Engineer: The target is a DUF721 domain-containing protein from Ignavibacteria: MVLLHMHNGFLSISEIINKEPGFEKLRKVIKQHDVISGFHRLFPDLKKIAIPVKIEKKVLYIKVQNAAWRSELKFNQETMIEKINKFYEEEIIKTIRLQS

The starting nanobody, numbered sequentially along its chain, is: EVQLQASGGGFVQPGGSLRLSCAASGSTFDLYNVGWFRQAPGKEREFVSAISWRGSTGSYYADSVKGRFTISRDNSKNTVYLQMNSLRAEDTATYYCAPLKFFISGSEYDYWGQGTQVTVSS

Analyst: Every structure and binding outcome here comes from a prediction, not a measurement.

Engineer: What does N33Y+P99M+F102D+D110W do to the binder?

Analyst: N33 is in CDR1 and the others in CDR3, with unknown contacts because the starting design has no reliable pose. The variant ranks worse and is dropped. Its pose is also uncertain, so contacts offer no explanation.

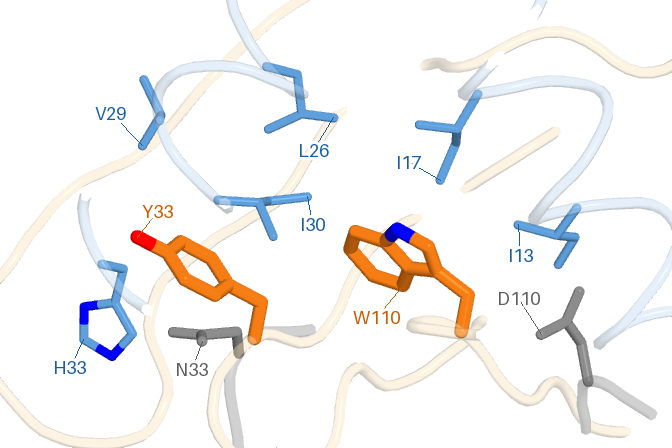
D110W and N33Y, old binder overlaid on the new pose, with old side chains gray, new ones orange and target I13, I17, I30 and H33 blue. These views use one predicted model apiece and draw its polar contacts as dashes; some don't hold up in repeat predictions, and the text doesn't count them.

Engineer: And A50V+S52D+G106V+Y109M?

Analyst: A50 and S52 lie in CDR2, G106 and Y109 in CDR3, again without known partners. This comes out behind the starting design, which stays. No dependable pose emerges to show why.

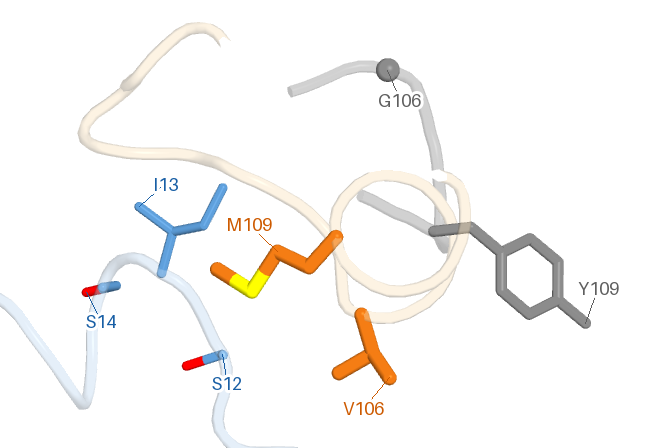
Y109M and G106V near target S12, I13 and S14, old binder overlaid on the new pose.

Engineer: What about I104R+S105W?

Analyst: Neither CDR3 residue has assignable contacts beforehand. Predicted binding is stronger, and this becomes the parent sequence. W105 rests against target G38, R41, L42 and F87, while R104 only grazes target I13. The large ring plausibly fills space beside the helix's glycine, though the edits are not tested separately.

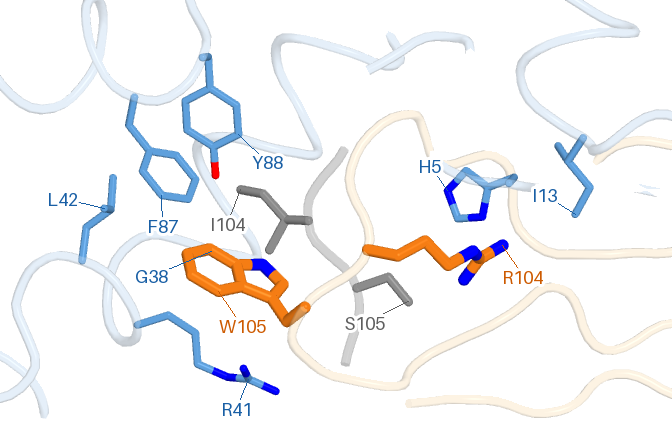
I104R and S105W with target I13, G38, R41, L42 and F87.

Engineer: How does S52M+D110N fare?

Analyst: S52 brushes target V29, while D110 contacts target S12 and I13 and hydrogen-bonds to the I13 backbone. The variant ranks worse and cannot be placed reliably. Neutral asparagine may accept that bond less well, or methionine may be too bulky.

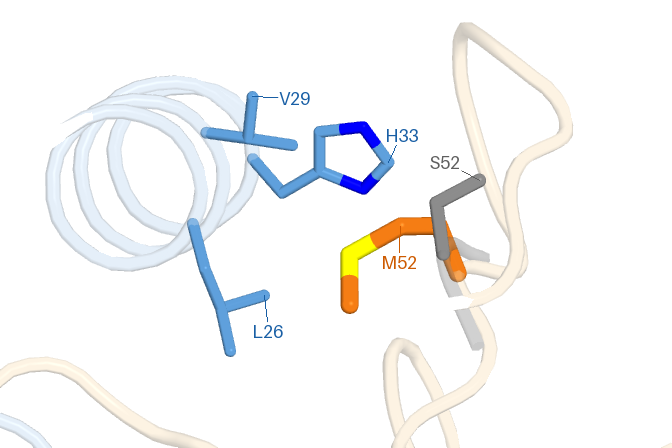
S52M with target L26, V29 and H33.

Engineer: And L100S+F102A+W105G+D110E?

Analyst: All are in CDR3. L100 touches target I17 and I30. F102 lies among target S14, I17, N18, R27, I30 and K31, its backbone bonded to target D34. W105 covers the target's G38 patch, and D110 holds target I13. Predicted binding is much weaker, with no trustworthy pose. Shrinking three large side chains probably removes too much hydrophobic packing.

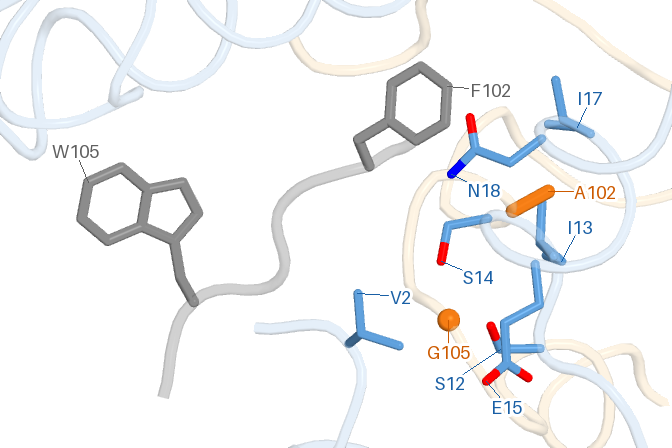
F102A and W105G, overlaid on the earlier pose, with target S14, I17 and N18.

Engineer: What happens with L31I+L100S?

Analyst: L31 in CDR1 makes a backbone hydrogen bond to target H33, and L100 meets target I17 and I30. This falls far behind, and its placement is uncertain. Small, polar serine likely suits those isoleucines poorly, although L31I may contribute.

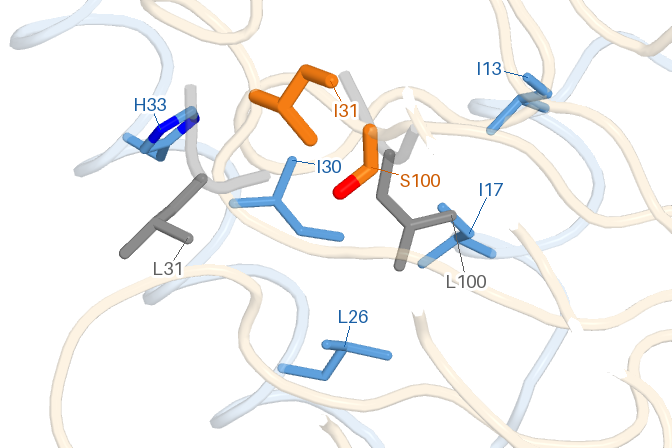
L100S and L31I, overlaid on the earlier pose, with target I17, I30 and H33.

Engineer: And Y32F+P99N?

Analyst: Y32 in CDR1 skims target H33, and P99 skims target I13. The variant ranks worse. F32 has no consistent partner, and N99 still skims I13. Binder A98 gains packing with target I13, binder W53 loses target I36, and binder F102 trades packing on target S14 and R27 for D34 and Y88. The cost may therefore be indirect, through rearranged loops.

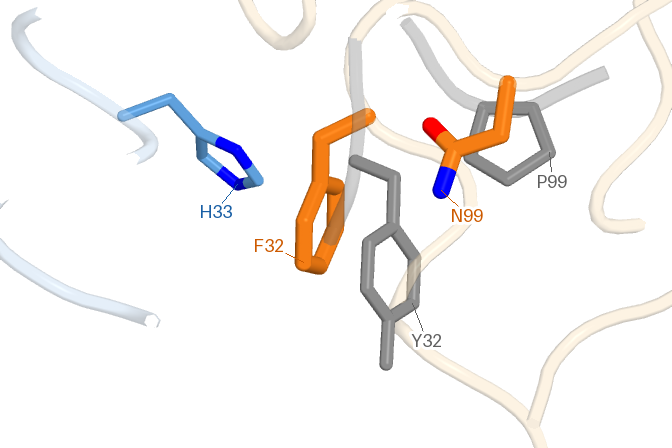
Y32F and P99N with target H33.

Engineer: How about A98P+L100Y+F102W+D110G?

Analyst: In CDR3, A98 grazes target I13 and D110 bonds to it, while L100 and F102 share target I17 and I30. Predicted binding is far weaker, and the pose is unresolved. Larger rings may crowd the helices, while proline and glycine may reshape the loop.

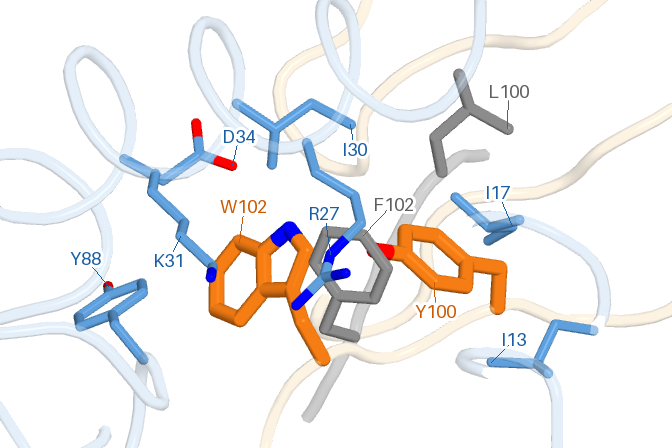
F102W and L100Y with target I17, R27, I30, K31 and D34.

Engineer: What comes of L31K+S52A+L100S+F103Y?

Analyst: L31, S52 and L100 contact target H33, V29 and the I17/I30 pair respectively. F103 in CDR3 leans on target F87 and Y88, with a backbone bond to target D34. The variant ranks far worse and lacks a dependable pose. L100S is again a suspect, but it is not isolated.

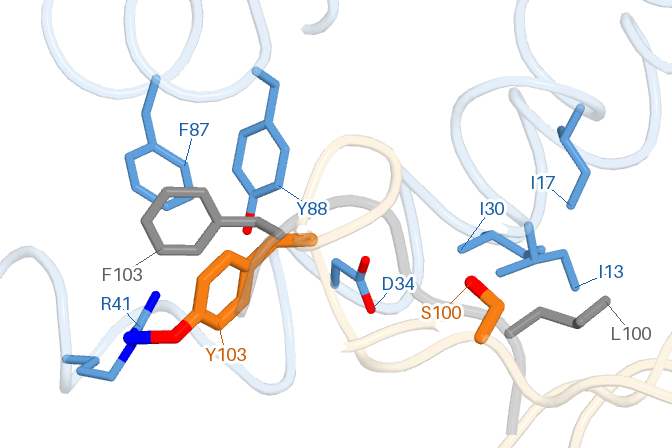
F103Y and L100S with target I17, I30, D34, F87 and Y88.

Engineer: And W53L+W105E?

Analyst: W53 in CDR2 lies against target H33 and I36, and W105 against target G38, R41, L42 and F87. This comes out behind. L53 hardly reaches H33, E105 finds no steady partner, and binder F102 loses target S14, R27 and I30. The broad rings seem to supply packing that these replacements cannot.

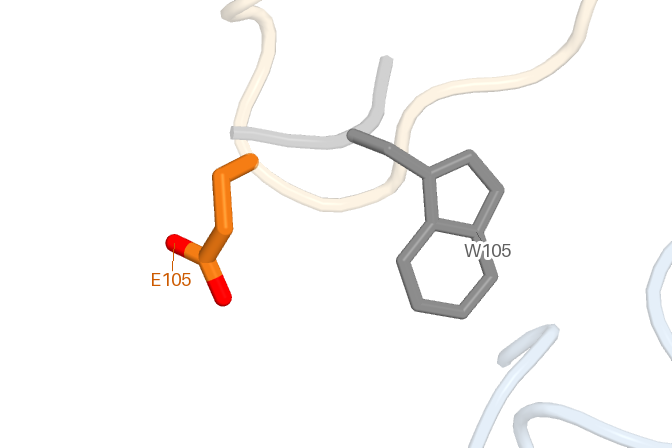
W105E, old binder overlaid on the new pose, with no target residue in drawing range.

Engineer: What about F29L+S52A+P99N+F102L?

Analyst: F29 in CDR1 has no steady contact, S52 and P99 brush target V29 and I13 respectively, and F102 spans the target helices carrying I17 and I30. Predicted binding is far stronger, so this is now the parent sequence. L102 keeps the old contacts except target N18, the other edited positions gain none, and framework E44 picks up target L11. Leucine may fit between the helices more easily than a rigid ring, but the contacts hardly explain so large a gain, and no single edit can take the credit.

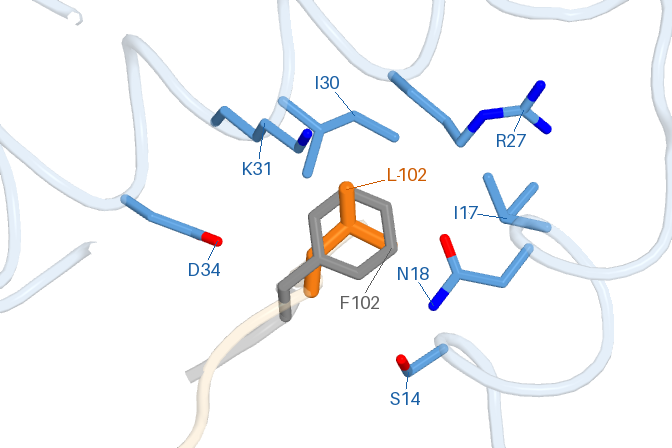
F102L with target S14, I17, N18, R27, I30, K31 and D34.

Engineer: How does L102F+F103Y+R104G+D110L compare?

Analyst: L102 sits between those helices, F103 on target F87 and Y88, and R104 and D110 by target I13. The variant ranks far worse. The pose shifts, putting F102 against target K31, D34, F87 and Y88 and leaving Y103 without steady contact. G104 grazes target F87, and L110 touches I13 without the hydrogen bond. Binder W105 gains a bond to target D34, while binder E44 loses target L11. CDR3 appears to slip, with F102 taking F103's place.

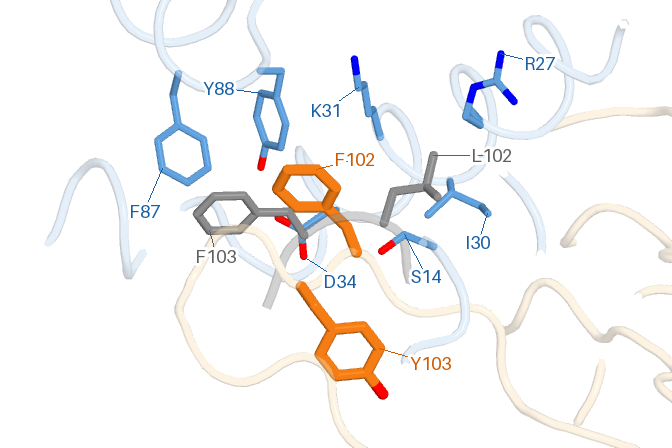
L102F and F103Y with target K31, D34, F87 and Y88.

Engineer: And L31Q+A98F+L100Y+L102F?

Analyst: L31 bonds to target H33, A98 skims target I13, and both CDR3 leucines contact target I30. This lands far behind, with no reliable placement. Three added aromatic rings may overcrowd the loop.

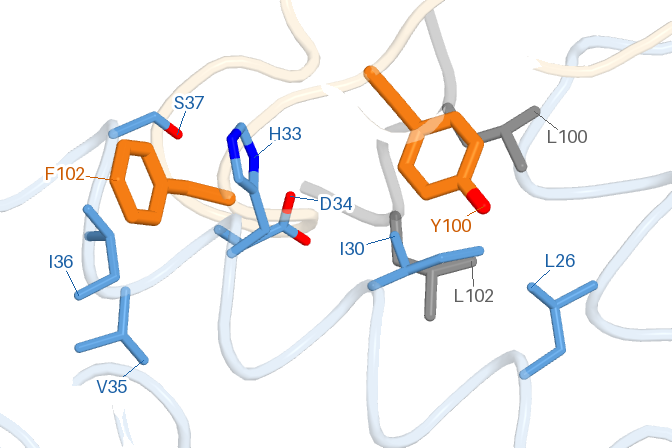
L102F and L100Y, overlaid on the earlier pose, with target L26, I30, H33 and D34.

Engineer: What does W53E+N99W+L100F+R104I do?

Analyst: W53 now covers target H33, I36 and K54. L100 meets target I30, and N99 and R104 lightly touch target I13. Predicted binding is much weaker, and the pose is uncertain. Glutamate probably cannot replace the ring's packing, even with a lysine nearby, and extra CDR3 bulk may also hurt.

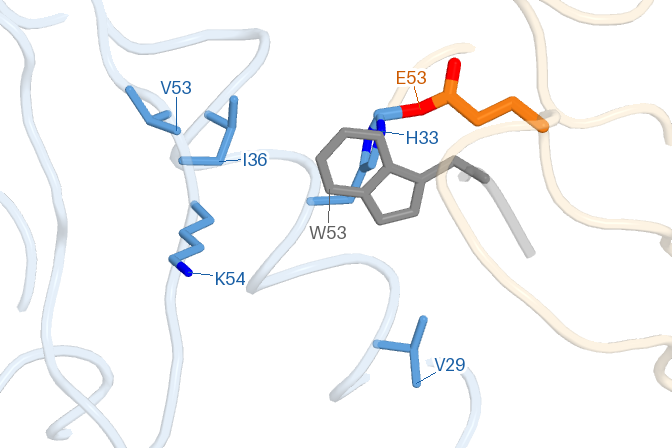
W53E with target H33, I36 and K54.

Engineer: And L31S+A52S+W53K+W105S?

Analyst: L31 bonds to target H33, and A52 brushes target V29. W53 covers target H33, I36 and K54, and W105 target G38, R41 and F87. The variant ranks far worse. S31 merely grazes H33, S52 still brushes V29, K53 keeps only H33, and S105 has no steady partner. Framework Y60 also loses target K25. Losing both tryptophan surfaces is the likeliest cause.

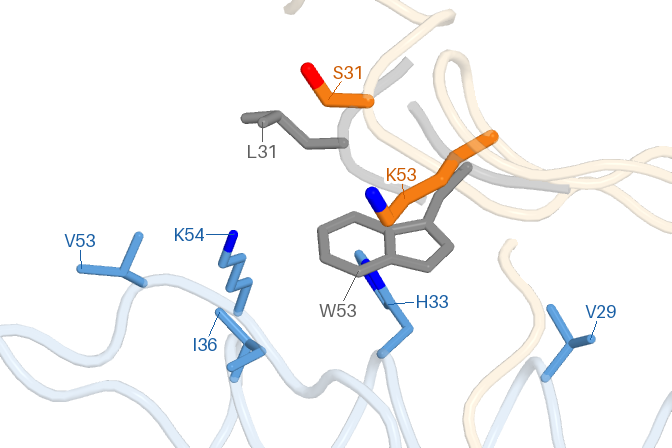
W53K and L31S with target V29, H33, I36 and K54.

Engineer: How about W53D+G55V+W105Q+D110I?

Analyst: The tryptophans occupy those same patches, G55 in CDR2 skims target K54 and I55, and D110 bonds to target I13. This comes out far behind, without a credible pose. Removing two rings and a hydrogen-bond acceptor plausibly loosens three sites at once.

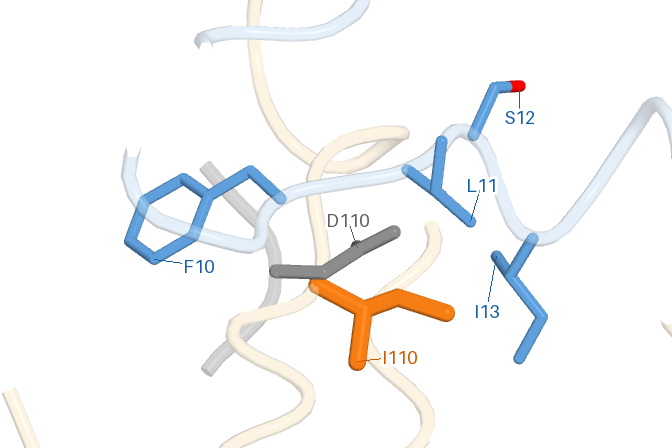
D110I with target F10, L11, S12 and I13.

Engineer: What happens with S56M+D110I?

Analyst: S56 in CDR2 just reaches target V29, and D110 lies on target S12 and I13, bonded to the latter's backbone. Predicted binding is far weaker. M56 packs against V29, and I110 and binder L100 against I13, but the bond is gone. Binder E44 loses target L11, and binder F47 and L102 lose target I17. The new hydrophobic contacts apparently cannot make up for aspartate's polar anchor, though S56M may share the blame.

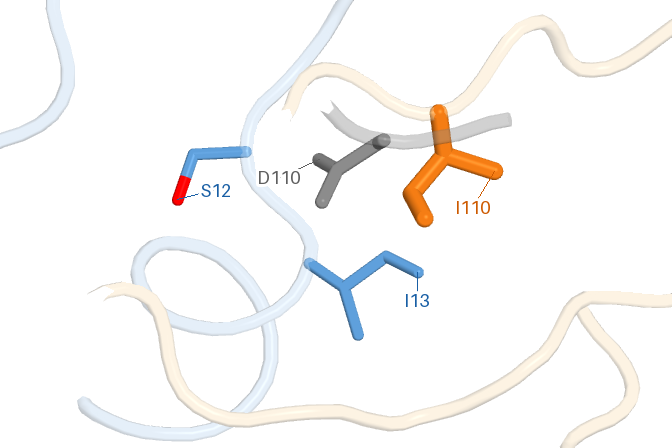
D110I with target S12 and I13.

Engineer: And N33S+L100S+R104L+W105S?

Analyst: N33 lightly contacts target V29, I30 and H33. L100 rests on target I30, R104 grazes target I13, and W105 covers the target's G38 patch. The variant ranks far worse, its pose unresolved. Serines at 100 and 105 likely leave nonpolar surface uncovered.

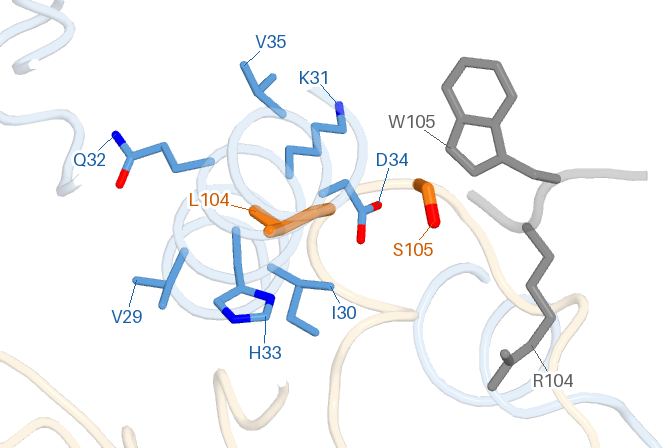
W105S and R104L, overlaid on the earlier pose, with target I30, K31, H33 and D34.

Engineer: What about N33Y+S56E+W105G+D110E?

Analyst: N33 and S56 both skim target V29, W105 meets target G38, R41 and F87, and D110 holds target I13. Predicted binding is much weaker, with no reliable pose. Glycine offers no side-chain packing, and glutamate may be too long for aspartate's bond, but the effects cannot be separated.

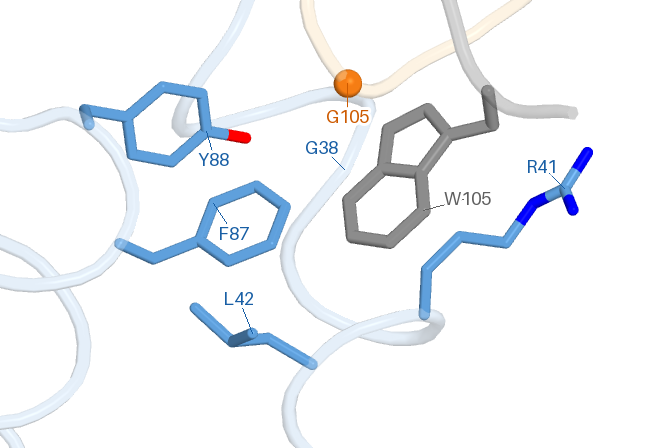
W105G, overlaid on the earlier pose, with target G38, R41, L42 and F87.

Engineer: Which design is best overall?

Analyst: The one carrying I104R+S105W and F29L+S52A+P99N+F102L ranks far better than the start and has a confidently predicted interface: EVQLQASGGGFVQPGGSLRLSCAASGSTLDLYNVGWFRQAPGKEREFVSAIAWRGSTGSYYADSVKGRFTISRDNSKNTVYLQMNSLRAEDTATYYCANLKLFRWGSEYDYWGQGTQVTVSS

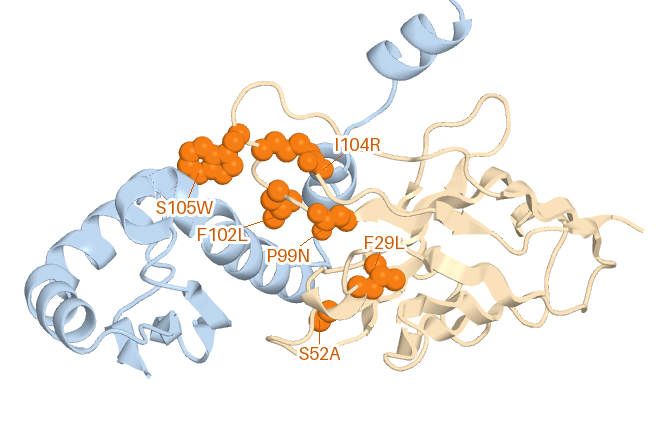
The whole final complex, target pale blue and binder pale orange, with side chains that differ from the start as orange spheres.

Engineer: What does this target want from a binder?

Analyst: The predictions favor hydrophobic coverage of its helices, located by a few polar bonds. In CDR3, that means leucines at 100 and 102 around target I30, phenylalanine at 103 on target F87 and Y88, and tryptophan at 105 over target G38, R41 and F87. Aspartate at 110 bonds to the target I13 backbone, and binder E108 forms a salt bridge with target R41. The binder's backbone bonds to target D34 at 102 and 103, and to target H33 at 31.

In CDR2, tryptophan at 53 covers target H33, I36 and K54. The unedited framework contributes too: F37, F47 and W112 surround target I13, I16 and I17, Y60 meets target K25 and L26, and E44 pairs with target K19.

The predictions disfavor variants that replace W53, W105 or D110, put serine or an aromatic ring at 100, or use a tiny, charged or aromatic residue at 102. Since the edits always come in groups, each of these preferences is an inference.